Designing an antibody Fv against the DUF4440 domain-containing protein of Exiguobacterium

Starting design: VH: QVQLVQSGGEVKKPGASVKVSCKASGYSLTNGPVSWVRQAPGQGLEWMGWIFAFLGQAKYAQKVQGRVSMTIDTHTSTANMELRSLRSDDTAVYYCAKETVRRPRDGGPESDLVWGQGTTVTVSS VL: DVVMTQSPLSLPVTLGQPASISCRSSQSLVNSGGNTSLSWFQQRPGQSPRRLIYKVSNRDSGVPDRFSGSGSGTDFTLKISRVEAEDVGVYYCMQNLNETWTFGGGTKVEIK

Target: MTLENTMHQLQESMLKGDLTQVSHLLSPEFTFIDALGRSFDAETYLDHYVDPENIRWLSRTDDFSYIDHFEDTAIQYSLTEDRFEYGTTQYVGRFRVVSVYRATTEGWKWHFGQLTSLDPS

Here is the predicted structure of the unmutated complex.
Amino acid sequence: MTLENTMHQLQESMLKGDLTQVSHLLSPEFTFIDALGRSFDAETYLDHYVDPENIRWLSRTDDFSYIDHFEDTAIQYSLTEDRFEYGTTQYVGRFRVVSVYRATTEGWKWHFGQLTSLDPS
Amino acid sequence: QVQLVQSGGEVKKPGASVKVSCKASGYSLTNGPVSWVRQAPGQGLEWMGWIFAFLGQAKYAQKVQGRVSMTIDTHTSTANMELRSLRSDDTAVYYCAKETVRRPRDGGPESDLVWGQGTTVTVSS
Amino acid sequence: DVVMTQSPLSLPVTLGQPASISCRSSQSLVNSGGNTSLSWFQQRPGQSPRRLIYKVSNRDSGVPDRFSGSGSGTDFTLKISRVEAEDVGVYYCMQNLNETWTFGGGTKVEIK
């Protein structure tokens, strides 16, 4: 599975709330850091930010994105606007996002993500 | 059981500031927004804003924009709302509210909205 | 800005009879995901507000089935099929289409 295919499937699966597919695209050592600096492992990330019982992603748009490629590692830098429903309300989040992907024998996996809020509180 | 317990009532003079706290038990305040609503005596409900830890953001009602700050202290599970430059028309009961969104997969109730007991702020000279 | 208009402002009712409260928004409340962001709240005398209905017609946890919501787009209705003494209070509709909340002016339900 190519890096581009992993990135596409990850976004598609997040928008569908497909926990099984998102979990498959995460590395075993996946770490996520949110806009408050909280650290999440794969299980906790899936529970809080993917599970449609908690959150329903509606859209994500990138203002720009570029990728630094290395042999078995890629770093993606992007600016995003994410729309999602939490409980009964729709929200918009605007972020600078850094993602790290690792090549494995099963294809590329998302290994690390970090958000910085563009409109901090 | 999920509870929100607010700080006690306060009497303030015009021009002062007030901080109302809202402490959660039974769940995390960081898994979704905390919203603030006030109600002047004999009047309806007025939304003041929310703070959403996941977003690192707060959104404020236009009427109070520039005078209000909302924060969450994750160590104490406490949300705070500070209103500055108080005026007599800020006299109200202030409520915090938190939506709980996790529900049974068997099709049970989708969500609840839990409210604090309210904090009376009186602004008088 | 979304304007929420409720009618009537005051609704005297007889115990056991139905009650109906109307709410109109100045714009459609359908969000980009296809849900309609309209809720109903009850506030009994001296108490905190309580959400009854979300997304037009879904009852919140523990809300009796005598409360029902309906409507679409800009016109919404809360019905109480048989009013009980504990239903006295002020009822508010609320929109939360995009990030912000707007409450209607309220409808006071009282037993005559």

The starting Fv sits over the target's F84 to V92 stretch, which includes the loop residues G87 and T88. H:P33, H:W50 and H:F52 pack against the target's aromatic side chains, while H:E99 and the light chain supply hydrogen bonds. The prefixes H: and L: mark the heavy and light chains, each numbered sequentially, and unprefixed residues belong to the target. Every structure and binding effect here is computed rather than measured. Each mutant is compared with the parent sequence, the best design up to that point.

1. What do H:W50L, H:Q57E, L:S37G and L:L97M do together? Result: the mutant ranks level with the parent sequence, which stays. In CDR-H2, leucine only grazes Y91, where tryptophan packs. H:E57 loses the hydrogen bond to S117 and puts a negative charge near D119. The light-chain positions have little target contact before or after. These apparent costs do not show in the outcome.

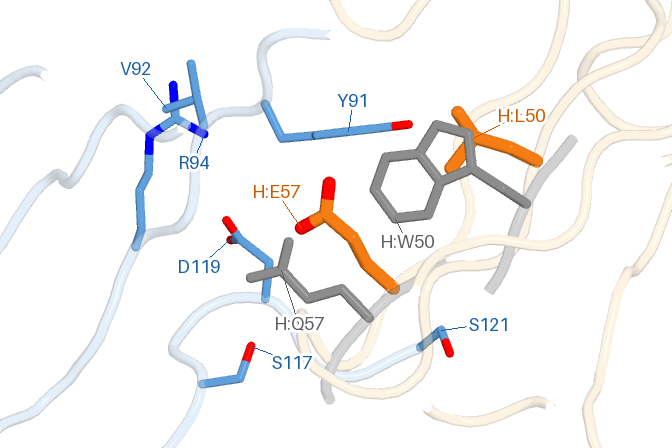
H:Q57E and H:W50L near Y91, S117 and D119, with old side chains gray, new ones orange and target residues blue. Each close-up shows one of several predicted models, with close polar atoms joined by dashes; the description keeps to bonds found in a majority of the models.

2. How does H:G32S fare in CDR-H1? Result: it is predicted to diminish binding and is dropped. Glycine hardly reaches Y86, whereas serine packs against it, and CDR-H2 gains contacts with Y91 and D119. The contacts do not explain the decline.

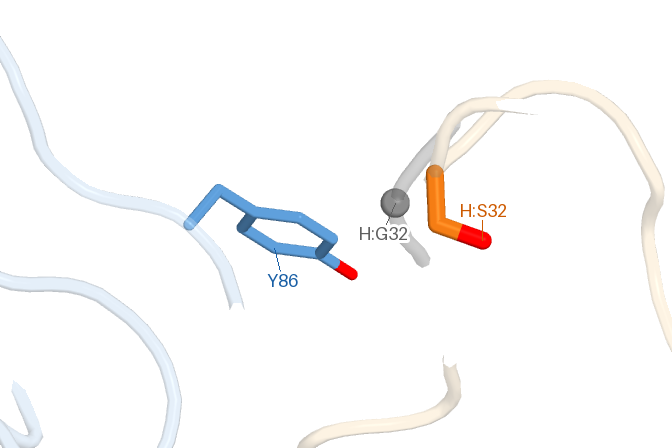
H:G32S beside Y86.

3. What follows from H:L55N, H:E99L, L:G33E and L:L97W? Result: the mutant scores far below the parent sequence and is discarded. No reliable pose emerges, so its contacts are unknown. The edits remove a leucine that packs on F84 and F95 and a glutamate that hydrogen-bonds to T88, and they add bulk near R56 and Q90. Any of these could contribute.

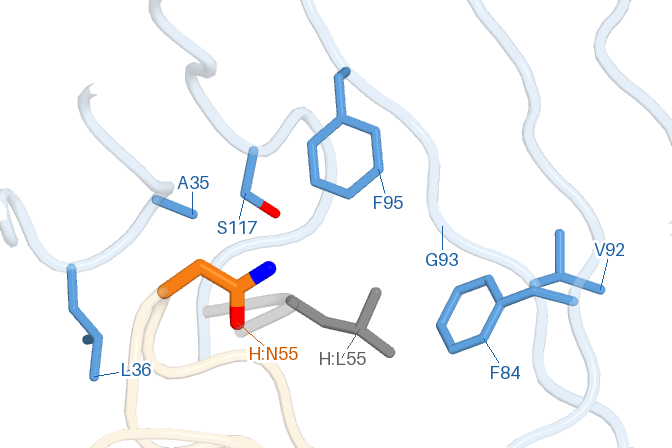
H:L55N laid onto the parent sequence's pose, near F84, F95 and S117.

4. Does the framework edit L:Y54N matter? Result: predicted binding is essentially unchanged, and the tyrosine stays. Asparagine packs on T88 as tyrosine does, suggesting that this contact needs no aromatic ring.

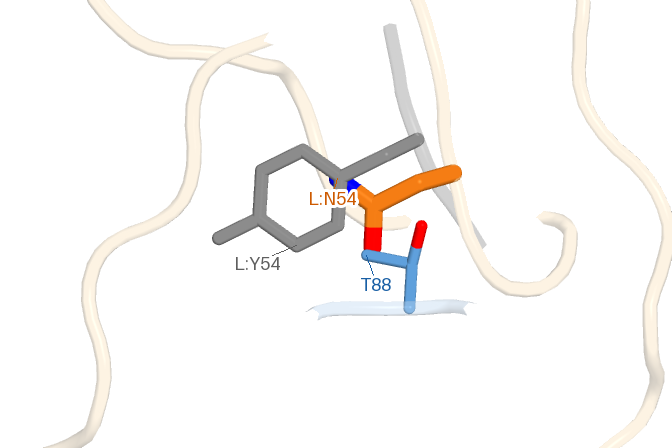
L:Y54N beside T88.

5. What happens with H:F54M in CDR-H2? Result: it is predicted to boost binding greatly and gives the new parent sequence. Phenylalanine packs on Y49 and L115. Methionine keeps the Y49 packing and adds a backbone hydrogen bond to it. H:L55 now reaches W57 and H:P104 reaches E53, although H:F52 leaves Y91 and the salt bridge from L:K55 to E85 disappears. A flexible side chain may let the loop settle better than a rigid ring does.

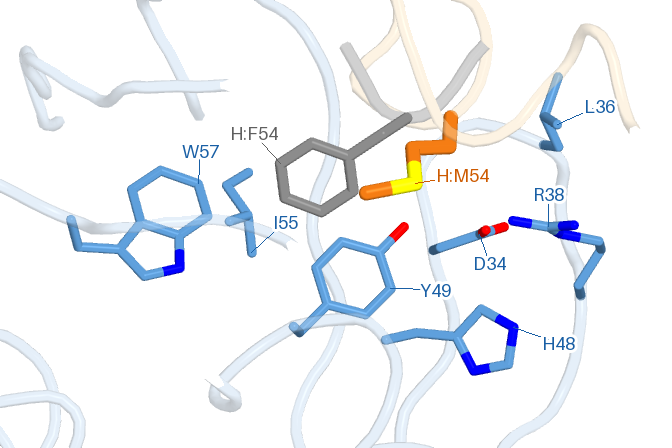
H:F54M among L36, H48, Y49 and I55.

6. How do H:A53I, H:L55A, H:G56R and L:N96S combine? Result: the mutant ranks far worse and is set aside. H:I53 still meets L36, H:R56 adds packing on A35 and L36, and L:S96 loses a hydrogen bond to T89. H:A55 keeps F95 but gives up Y49, W57 and F84, and H:M54 loses its bond to Y49. Withdrawing from this aromatic cluster is a plausible cost, though no edit is isolated.

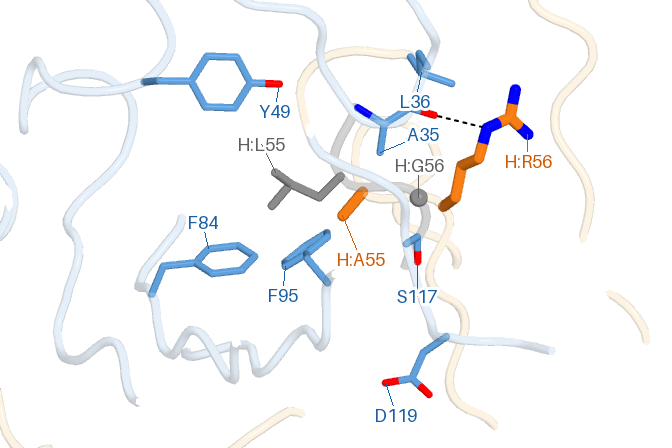
H:L55A and H:G56R near A35, L36, Y49, F84 and F95.

7. What is the effect of L:E99I in CDR-L3? Result: it scores below the parent sequence, so glutamate remains. Isoleucine packs on Y91 and V92, but the backbone pairing with Q90 and the hydrogen bond to the V92 backbone are gone. H:R103 also loses its salt bridge to D51, while L:K55 regains one to E85. This strand seems better served by hydrogen bonds than by extra hydrophobic packing.

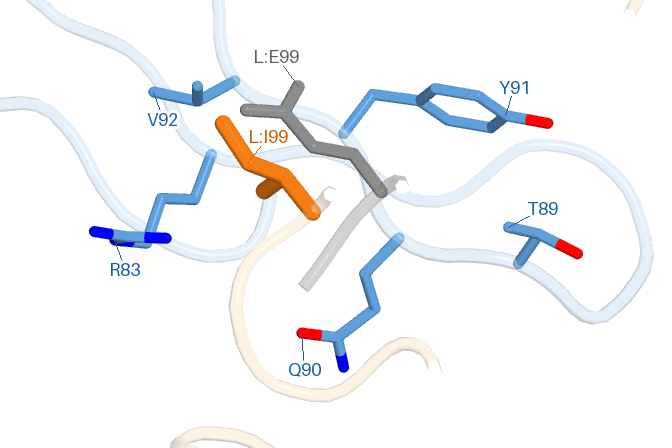
L:E99I alongside Q90, Y91 and V92.

8. What comes of H:M54L, H:P104R, H:G108D and L:N96A? Result: the set is predicted to diminish binding and is not kept. H:L54 retains both the packing and the backbone bond at Y49 and adds H48, but H:L55 loses W57. In CDR-H3, H:R104 gives up proline's contact with E53, and H:D108 finds no steady partner. L:A96 packs on T89 without asparagine's hydrogen bonds to T88 and T89. The loss cannot be assigned to one edit.

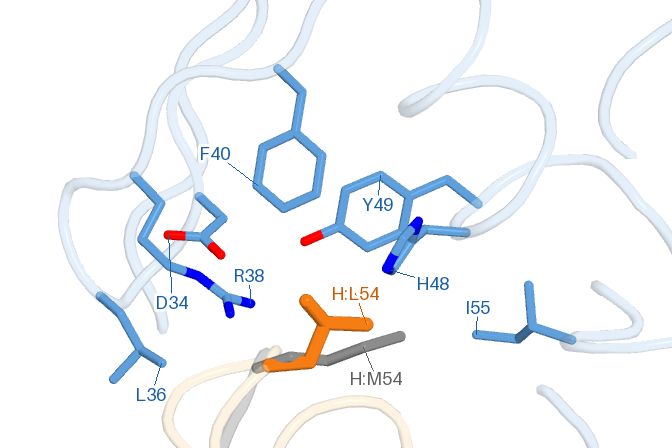
H:M54L near H48, Y49 and I55.

9. Where do H:G32S, H:F52Y, H:K98S and H:R103T lead? Result: the mutant ranks far worse, and the parent sequence stands. H:S32 hydrogen-bonds to Y86 and H:Y52 adds Y91 packing, while H:S98 loses only a faint contact. Short, neutral H:T103 cannot replace arginine's salt bridges to D47 and D51, and H:L55 loses Y49 and W57. These losses may outweigh the gains.

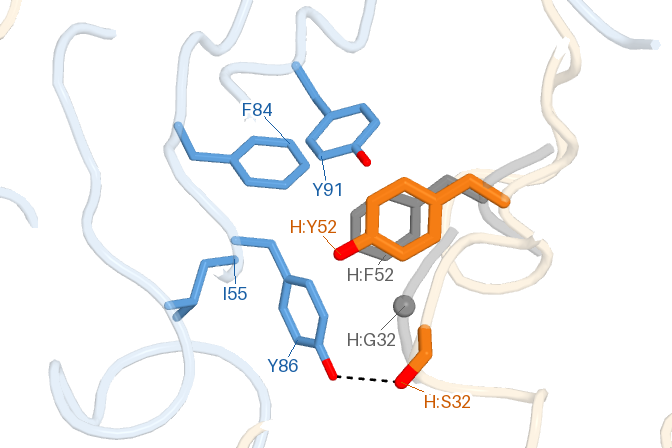
H:F52Y and H:G32S near F84, Y86 and Y91.

10. What about H:N31S, H:E99A, H:V101D and L:N96D? Result: a large predicted drop in binding rules this mutant out. H:S31 keeps the backbone bond to Y86, H:D101 adds a hydrogen bond there, and L:D96 still bonds to T88 and T89. H:A99, however, loses all of glutamate's hold on G87 and T88, and CDR-H2 loosens at Y49 and W57. Adding aspartates against an acidic target may also hurt.

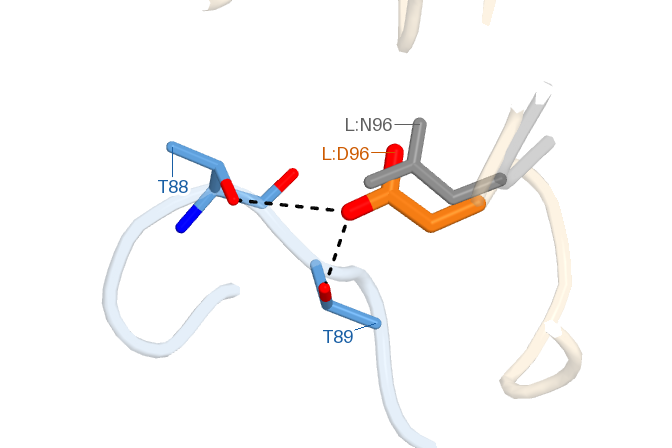
L:N96D beside T88 and T89.

11. How does the Fv respond to H:G32I, H:A53V, H:A58I and H:R103K? Result: it scores far below the parent sequence, and the edits are dropped. H:I32 packs on Y86, H:V53 stays on L36, and H:I58 remains peripheral. Lysine keeps the positive charge at H:103, yet the salt bridges to D47 and D51 vanish. Arginine's reach and broad charged tip may matter, although the other edits could share the cost.

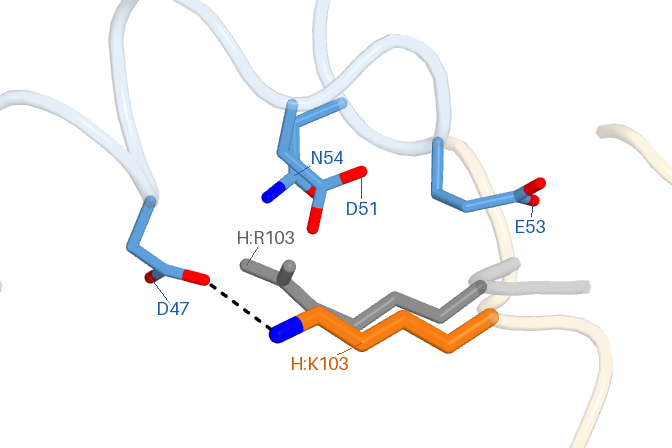
H:R103K near D47, D51, E53 and N54.

12. What do H:A58S, H:P104R, H:E110Y and L:N96A bring? Result: the mutant ranks better and becomes the parent sequence. H:R104 forms a salt bridge and a backbone hydrogen bond with E53. H:Y110 makes no steady contact but removes a negative charge near E85, and H:S58 only skims P120. L:A96 again trades hydrogen bonds for packing alone. H:P104R and L:N96A also appear in mutant 8, so their value may depend on the accompanying edits. Better charge matching is one possible reason for the gain.

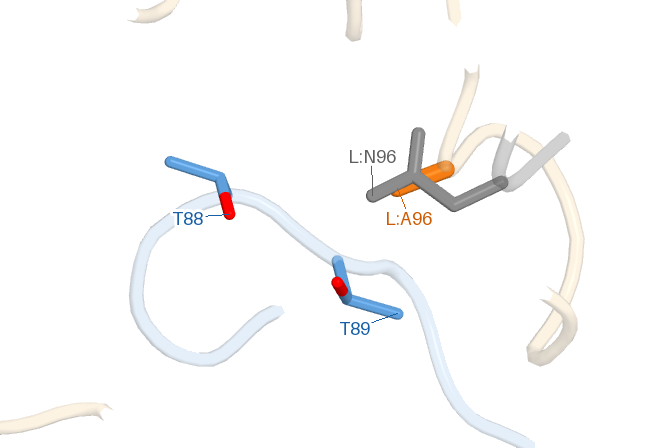
L:N96A beside T88 and T89.

13. What happens under H:P33V, H:Q57S, H:R105H and L:K55Q? Result: predicted binding is sharply diminished, and none is carried forward. H:V33 preserves packing on Y86 and Y91, and L:55 stays marginal. H:S57 bonds to D119 but loses glutamine's packing on G93 and F95 and its bonds to the R94 and L118 backbones. H:H105 loses arginine's salt bridge to D47. Either loss could matter, though mutant 1 tolerates glutamate at H:57.

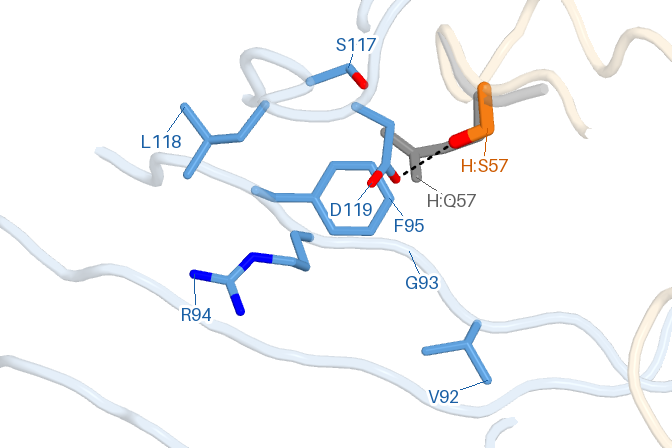
H:Q57S near G93, R94, F95, L118 and D119.

14. How do H:G32S, H:L55F, H:D112E and L:S37Y perform? Result: the mutant scores above the parent sequence and replaces it. H:F55 keeps leucine's contacts with Y49, F84 and F95 and extends to I55 and W57. In CDR-L1, where serine scarcely reaches T88, L:Y37 packs on E85, T88 and Q90 and hydrogen-bonds to E85. H:S32 packs on Y86, and H:E112 has no steady contact. Since H:G32S alone ranks worse in mutant 2, the new aromatic rings are the likelier contributors, but neither is tested alone.

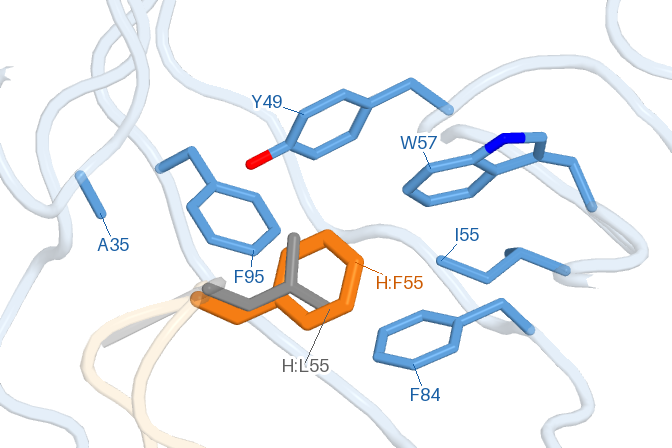
H:L55F among Y49, I55, W57, F84 and F95.

Mutant 14 is the best design overall and ranks far better than the start, with a confidently predicted interface. It carries H:G32S, H:F54M, H:L55F, H:A58S, H:P104R, H:E110Y, H:D112E, L:S37Y and L:N96A.

Final design: VH: QVQLVQSGGEVKKPGASVKVSCKASGYSLTNSPVSWVRQAPGQGLEWMGWIFAMFGQSKYAQKVQGRVSMTIDTHTSTANMELRSLRSDDTAVYYCAKETVRRRRDGGPYSELVWGQGTTVTVSS VL: DVVMTQSPLSLPVTLGQPASISCRSSQSLVNSGGNTYLSWFQQRPGQSPRRLIYKVSNRDSGVPDRFSGSGSGTDFTLKISRVEAEDVGVYYCMQALNETWTFGGGTKVEIK

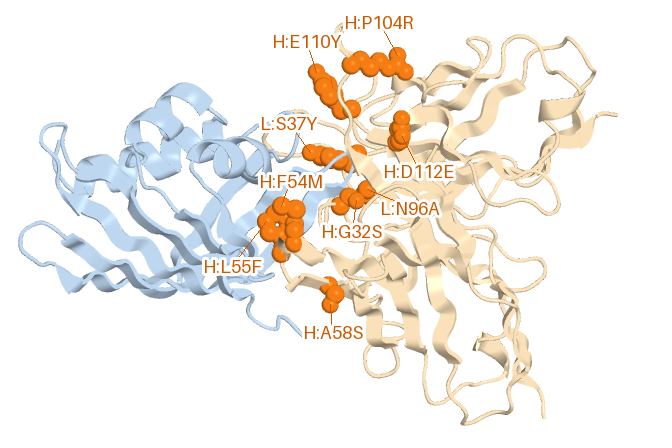
The whole final complex, with the target pale blue, the binder pale orange and side chains that differ from the start as orange spheres.

The predictions favor a CDR-H2 that fits the target's hydrophobic patch. Methionine at H:54, against Y49, is the only gain traced to a single edit. Beside it, the best design places a large hydrophobic side chain at H:55 among Y49, I55, W57, F84 and F95, and glutamine at H:57 to reach the target's backbone. H:P33 and H:F52 cover Y86 and Y91.

At the polar surfaces, the predictions favor H:E99 bonding to T88, L:E99 along Q90 to V92, and arginine at H:103 facing the acidic D47, D51 and E53. Tyrosine at L:37 appears to suit E85 and Q90, while L:54 tolerates a smaller residue.

They disfavor isoleucine at L:99 and H:G32S on its own. Shrinking H:55 and replacing H:E99 or H:R103 also look best avoided, although that evidence comes only from combined edits.